# Substitutions in a minibinder for a Hellea NUDIX hydrolase

The target is a NUDIX hydrolase from Hellea sp.

Target sequence: METRLSKKFINCTGIACFKGDEILLIRRGNPPRKGEWSIPGGKIEFGESETKAALRELYEETGIKASIEKKINQVEFNEEGFKYILHNYSAMWISGKPTAGSDALDAKFIKLNKLSKYKLWKKTQKTITAAYN

Starting minibinder sequence: MENLSESEREAARQVRSFLEDKLARRFRQSGGSLSRETLEEIFENVHESFKVYSDFSEVAFRALEELRREFLGQ

In silico complex, binder last:
């Protein structure tokens, strides 16, 4: 069997966590897009499922506990010579108040009808819309 | 859930309320019905999500199982 010589893939998760008509956003503390708002997420660790990684990252970044609803999409992007695959999930808030932890500068629930007030990556906006609908 | 403290009774109520809200949302999204397969998926996803967190009590898991039996007949 021939070894593939193509792209290196870094698998990550994103989690669109809803509390009623509010979406949980974090303010990015690291490049890329430092200072922009996004849904929580991060790299999948060895031996970890996508959903466990999503919930772990959510808790680490914001202190929020949630229940997975469904997989929304996969978003591919290139950064620093690597190809990233972002596995996005929706979730429903169980408990906790957002507290920025880890590498996030801020964390809060935002009314969906106020989302336009926040600087979001276009792919993140599409993910949130898909998760809600 | 006999001999439960008020704190434990509150935890069980919170699980039921959460589940009922989750089911109601999926019911509306599906146009007014939930298949057995969808119900099983919902309960499995909630159970697996609770397992991620070390501080969910045995009462919370028991409440979830009681609701599963109520909706799925098990």

All structures here were computer models, and the effects on binding were predicted from them rather than measured.

Mutant 1. R25K+V52I was made in the starting design, the first baseline. Binder Arg25, in helix 1, had grazed target Phe18, and Val52, in helix 2, had rested against target Leu55. The mutant ranked lower and was discarded. It had no reliable docked position, so the contacts could not show which of these conservative substitutions mattered.

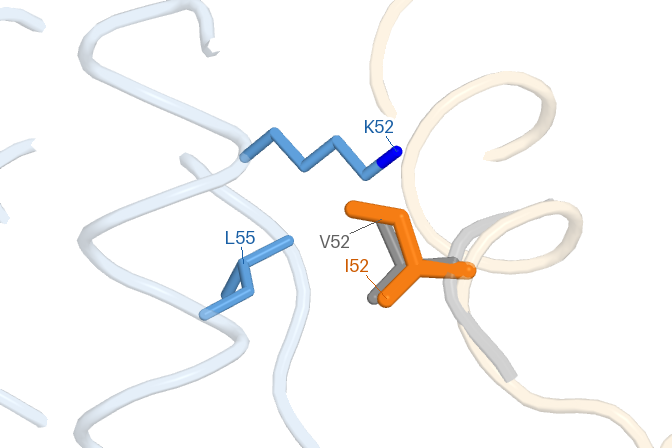
V52I near target Lys52 and Leu55, with the old side chain gray, the new one orange and target residues blue. Only one of the repeated predictions is pictured each time, with dashes for its possible hydrogen bonds; the discussion ignores those that don't recur across predictions.

Mutant 2. D21Q+F50L+F56R altered binder Asp21, which had brushed target Met92, and two phenylalanines that lay against target Ile94, one in helix 2 and one in the following loop. Phe56 had also reached target Lys65. The result was a predicted loss, with no dependable model of the complex. Removing both rings may have stripped the nonpolar cover from Ile94.

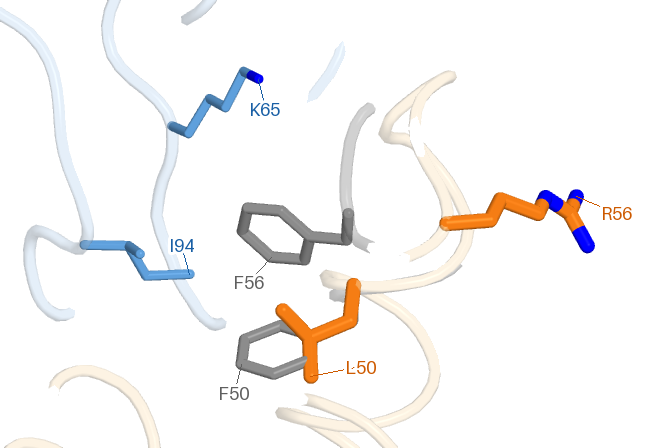
F56R and F50L, overlaid on the baseline pose, with target Lys65 and Ile94.

Mutant 3. Q14R+F18V changed helix 1, where binder Gln14 had made no lasting contact and Phe18 had spanned target Ser67, Met92 and Ile94. This mutant outperformed the baseline in silico and replaced it. Arg14 lay along target Trp93 and Ile94, while Val18 retained only Ile94. Binder Arg25 gained hydrogen bonds to the backbone of target Ala131 and Tyr132. Arginine's reach and valine's smaller bulk may together have seated the helix better.

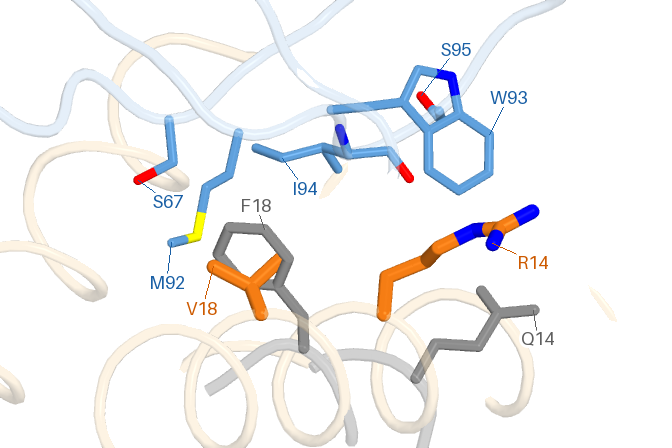
F18V and Q14R beside target Ser67, Met92, Trp93 and Ile94.

Mutant 4. S49L+F56L replaced binder Ser49, in helix 2, which had hydrogen-bonded to target Ser67, and Phe56, which had leaned on target Ile94. A large predicted loss followed, and the baseline stood. No convincing pose emerged. Leucine cannot form serine's side-chain hydrogen bond and may have crowded the target strand, though the missing ring could also have contributed.

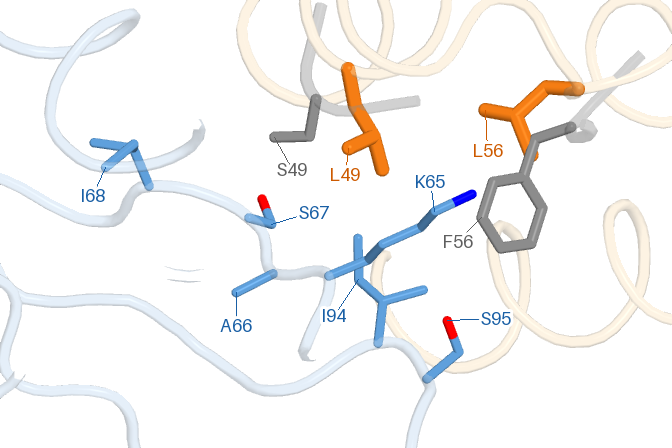
S49L and F56L with target Ser67, Ile68 and Ile94.

Mutant 5. V18A+K22L trimmed binder Val18, next to target Ile94, and replaced Lys22. That lysine had hydrogen-bonded to target Ser67 and the Ile68 backbone, formed a salt bridge with Glu69 and touched Met92. The pair ranked lower and was dropped. Leu22 met Glu69 and Met92 without those polar bonds, and Ala18 only skimmed Trp93 and Ile94. Alanine was plausibly too small to fill its space.

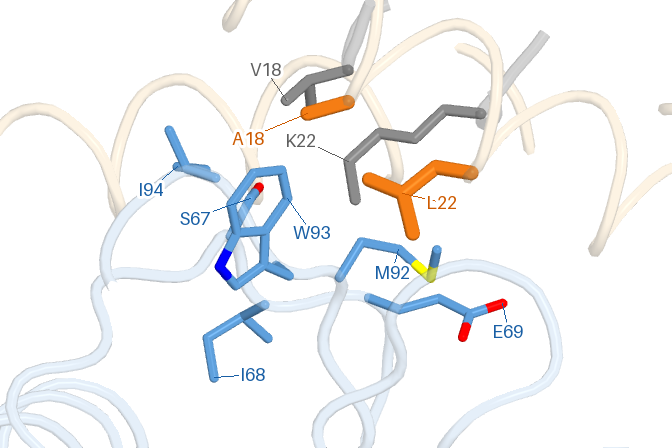
K22L and V18A with target Ser67, Glu69, Met92 and Ile94.

Mutant 6. In R25K+N45D, both original binder residues had hydrogen-bonded to the target backbone: Arg25 at Ala131 and Tyr132, and Asn45, in helix 2, at Ile68. Arg25 had also touched target Met92. The mutant underperformed badly in silico and was rejected, lacking any trustworthy pose. Lysine offers fewer hydrogen-bond donors than arginine, and aspartate ordinarily offers none, so either could have weakened these links.

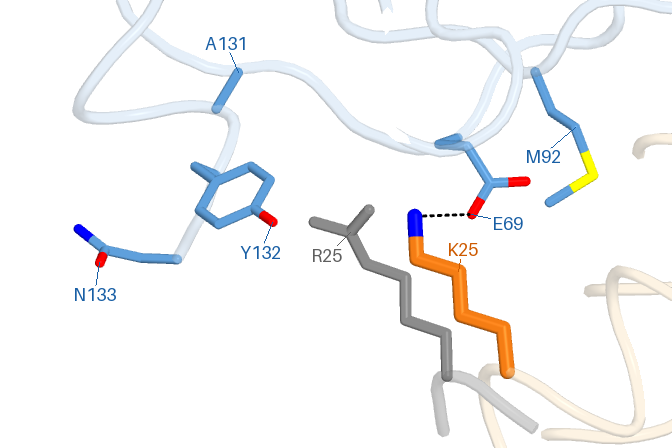
R25K near target Glu69, Met92, Ala131 and Tyr132.

Mutant 7. D21L+Y53M replaced binder Asp21, which had rested on target Met92, and the loop residue Tyr53, which had contacted target Lys65 and Ile94 and hydrogen-bonded to the Ala66 backbone. It ranked far below the baseline, which was retained. Its placement was uncertain, but methionine lacks both the ring and the hydroxyl that had probably anchored the loop.

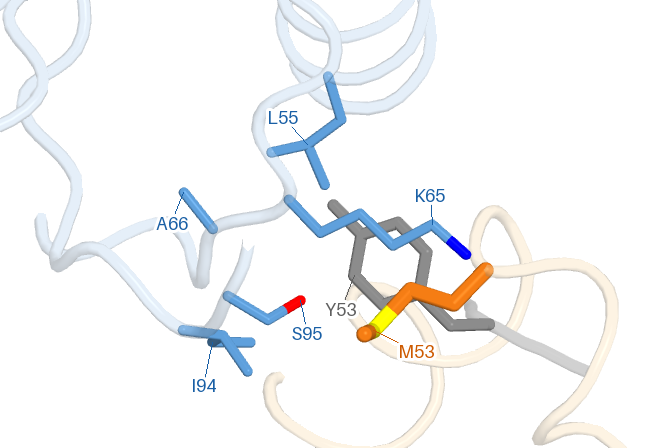
Y53M among target Lys65, Ala66 and Ile94.

Mutant 8. R26F+Y53W+D55E combined substitutions at binder Arg26, which had no persistent partner, at Tyr53, with its bond to target Ala66, and at Asp55, salt-bridged to target Lys65. A predicted loss ruled it out. Trp53 kept the backbone bond and traded target Ile94 for Leu55 and Tyr59, Glu55 kept the salt bridge, and Phe26 found no partner. With so much preserved, the contacts gave no clear explanation.

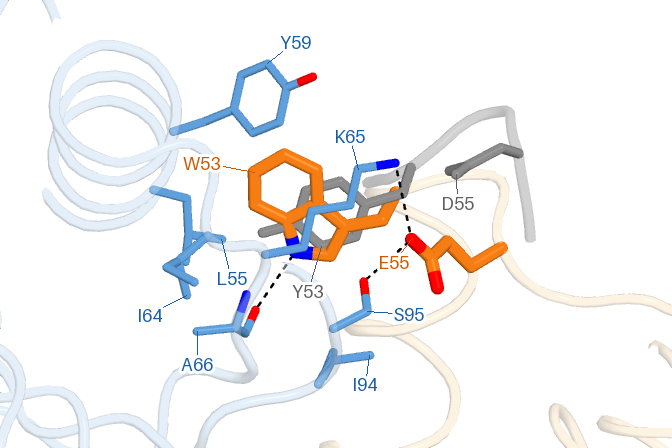
Y53W and D55E with target Leu55, Tyr59, Lys65 and Ala66.

Mutant 9. N3G+L19M+K22L changed binder Asn3 and Leu19, neither regularly touching the target, and Lys22, with its polar bonds to target Ser67, Ile68 and Glu69. A predicted gain made this the new baseline. Leu22 lay against target Glu69 and Met92, while binder Arg25 took over the Glu69 salt bridge and reached target Phe18. Gly3 and Met19 stayed clear. Lysine was evidently dispensable, which pointed to V18A as the likelier liability in mutant 5.

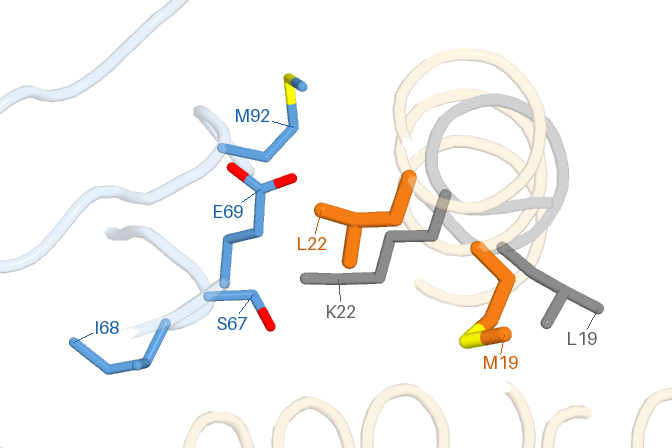
K22L and L19M with target Ser67, Ile68, Glu69 and Met92.

Mutant 10. E41Y+V52A altered helix 2 at binder Glu41, which had no regular contact, and Val52, which had pressed against target Leu55. The baseline ranked higher and stayed. Tyr41 merely brushed target Glu69 and Lys70, Ala52 scarcely reached Leu55, and binder Arg14 lost target Trp93. The added ring apparently offered too little in return.

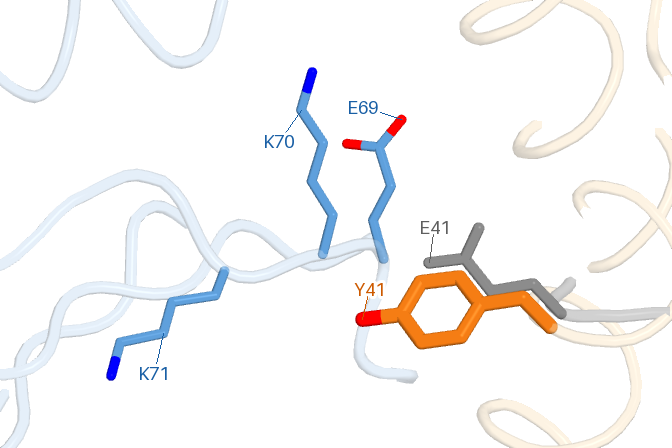
E41Y near target Glu69, Lys70 and Lys71.

Mutant 11. A63V+F71L changed two binder residues in helix 3, neither in sustained contact with the target. The mutant ranked higher and became the baseline. The new side chains also stayed off the interface, so contacts did not explain the result. Altered packing within the binder was one possibility.

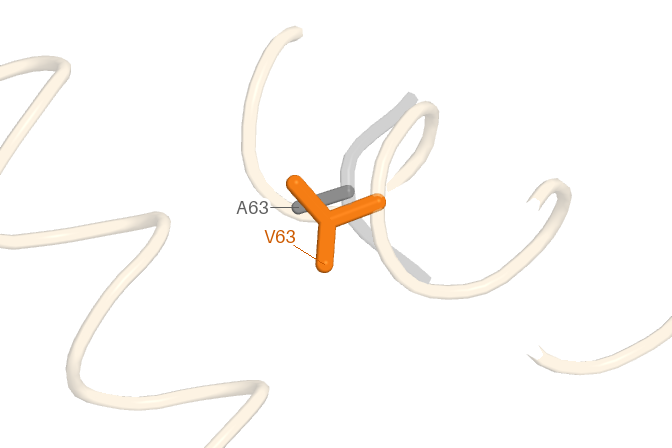
A63V, with no target residue close enough to draw.

Mutant 12. S49D+F50L replaced binder Ser49, which had touched target Ser67 and hydrogen-bonded to the Ile68 backbone, and Phe50, adjoining target Ile94. It underperformed in silico and was set aside. Asp49 bonded to both Ser67 and Ile68 and reached target Leu55, but Leu50 almost lost Ile94, and binder Asn45 gave up its bond to the target Glu69 backbone. The extra polar contact seemingly could not offset these changes.

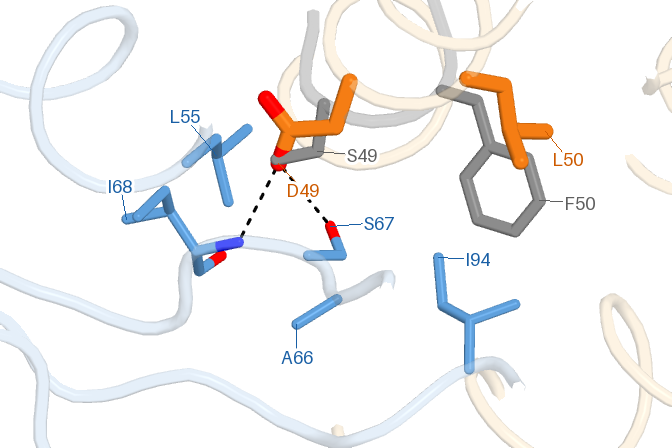
S49D and F50L with target Leu55, Ser67, Ile68 and Ile94.

Mutant 13. N45A+D55S shortened binder Asn45, which had touched target Ile68 and hydrogen-bonded to the Glu69 backbone, and Asp55, the salt-bridge partner of target Lys65. The prediction was a loss, leaving the baseline unchanged. Both replacements made only glancing contacts, suggesting that at least one of the two polar links had been useful.

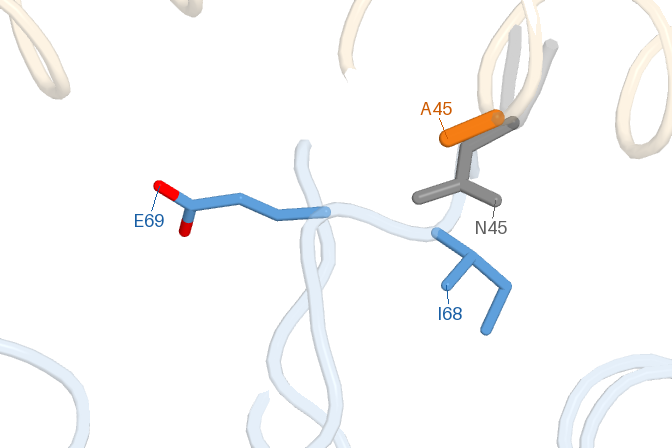
N45A beside target Ile68 and Glu69.

Mutant 14. V18T+L22N+Y53L altered binder Val18 at target Ile94, Leu22 at target Glu69 and Met92, and Tyr53 at target Lys65 and Ala66. It ranked much lower and was abandoned. No credible pose was found. Placing polar groups against a largely nonpolar patch while removing the tyrosine's hydrogen bond probably weakened more than one part of the interface.

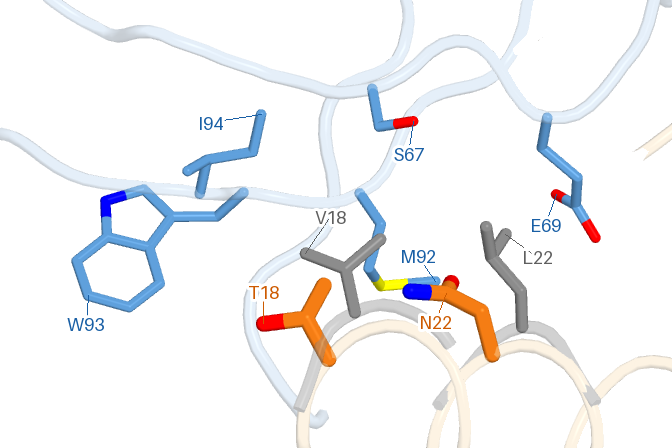
L22N and V18T, overlaid on the baseline pose, with target Glu69, Met92 and Ile94.

Mutant 15. E10K+F27A+F56L changed binder Glu10 and Phe27, both in helix 1 without consistent target contacts, and Phe56, which had covered target Ile94. The baseline outperformed it in silico and was kept. None of the new residues maintained contact with the target. Leucine was probably too short to reach Ile94, although the other substitutions could have disturbed the binder itself.

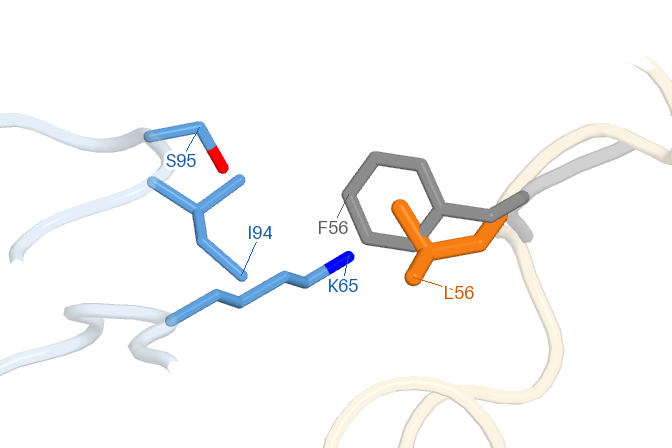
F56L near target Lys65, Ile94 and Ser95.

Mutant 16. R14P+V46F replaced binder Arg14, which had lain against target Ile94 and hydrogen-bonded to its backbone, and Val46, in helix 2, which had just reached target Ser67. The predicted loss was large, and neither substitution was kept. Phe46 contacted Ser67 more fully, but Pro14 hardly met Ile94, and binder Arg25 lost its bond to target Ala131. Proline cannot donate a hydrogen bond and may also have distorted helix 1.

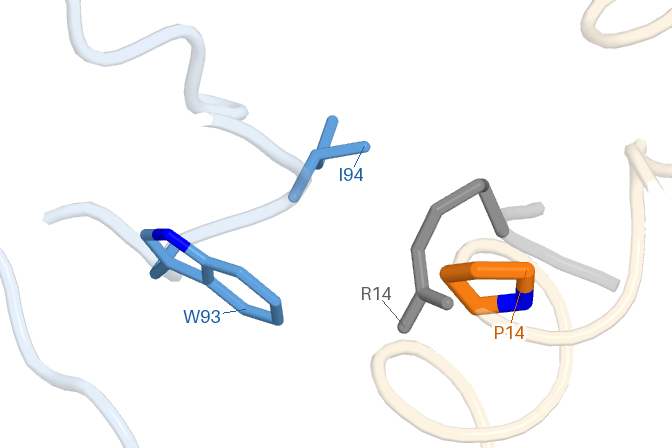
R14P beside target Trp93 and Ile94.

Mutant 17. L22K+S49G+F56L restored lysine where binder Leu22 had met target Glu69 and Met92, removed the Ser49 side chain from beside target Ser67 and Ile68, and shortened Phe56 at target Ile94. It fell far below the baseline in rank and was rejected. The docking was unresolved. Since earlier baselines had accommodated Lys22, suspicion fell more on the helix-loosening glycine and the missing ring.

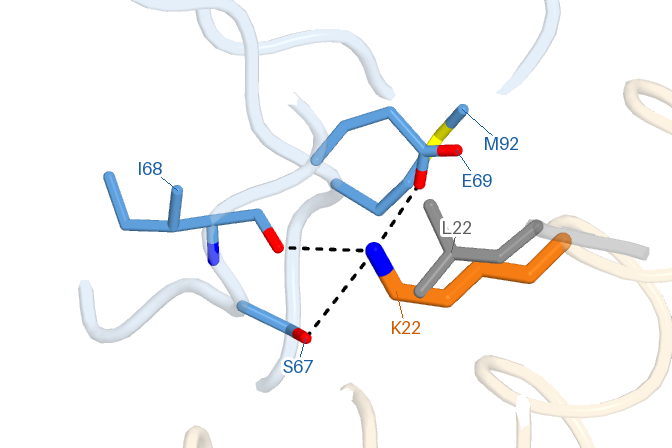
L22K with target Ser67, Ile68, Glu69 and Met92.

Mutant 18. S49T+F50M revisited binder Ser49, bonded to the target Ile68 backbone, and Phe50, against target Ile94. A large predicted loss left the baseline in place. Thr49 preserved the hydrogen bond and added target Leu55, but Met50 held no contact, and binder Arg14 lost its bond to the Ile94 backbone. As in mutant 12, a nonaromatic residue at position 50 appeared to support Ile94 poorly.

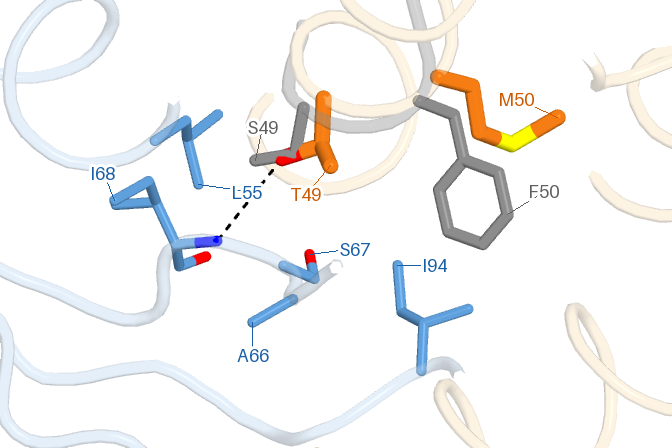
S49T and F50M with target Leu55, Ser67, Ile68 and Ile94.

Mutant 19. V46A+F61A reduced binder Val46, in marginal contact with target Ser67, and Phe61, a helix 3 residue with no enduring target contact. The mutant showed a predicted gain and was adopted. Ala46 lightly touched target Ser67 and Ile68, and Ala61 remained off the interface. Binder Val18 gained target Met92 and Tyr53 regained target Ile94, while Val52 left target Leu55. The smaller side chains may have let the helices settle differently.

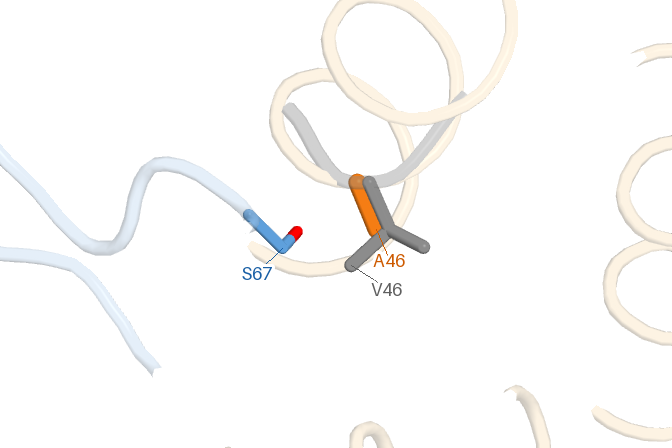
V46A beside target Ser67.

Mutant 19 was the best design overall, carrying N3G+Q14R+F18V+L19M+K22L+V46A+F61A+A63V+F71L. It ranked far higher than the starting design, and its interface was modelled with confidence.

Final minibinder sequence: MEGLSESEREAARRVRSVMEDLLARRFRQSGGSLSRETLEEIFENAHESFKVYSDFSEVAARVLEELRRELLGQ

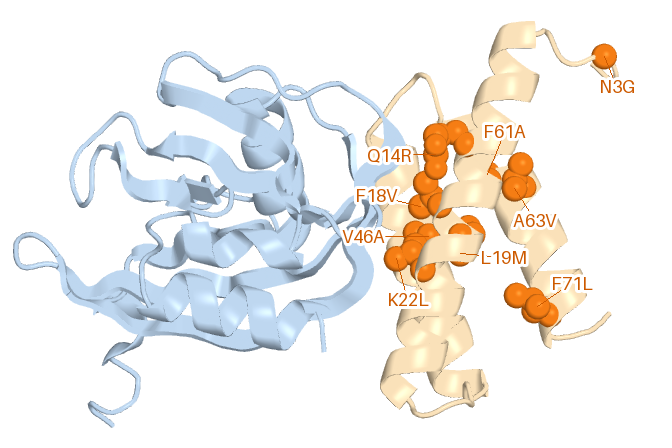
The final complex, with the target pale blue, the binder pale orange and side chains that differ from the start as orange spheres.

The predictions favored a binder that covered target Met92 and Ile94 with nonpolar side chains: valine at binder position 18, leucine at 22, and phenylalanines at 50 and 56. Around this patch, they favored hydrogen bonds to exposed target backbone, from binder Arg14 to Ile94, Arg25 to Ala131, Asn45 to Glu69, Ser49 to Ile68 and Tyr53 to Ala66. Salt bridges joined binder Arg25 to target Glu69 and binder Asp55 to target Lys65. Binder Asp21 added contact with target Met92, and Gln29 bonded to target Lys70 and Ala131.

Because substitutions were always combined, these preferences remained inferences. The predictions argued against losing the rings at binder positions 50, 53 and 56, replacing Ser49 or Asn45, or using proline at 14, alanine or threonine at 18, or lysine at 25. Extra bulk did not reliably help. The favored design had compact residues at 18 and 46, nonpolar cover over target Ile94, and polar side chains positioned to meet the target's backbone.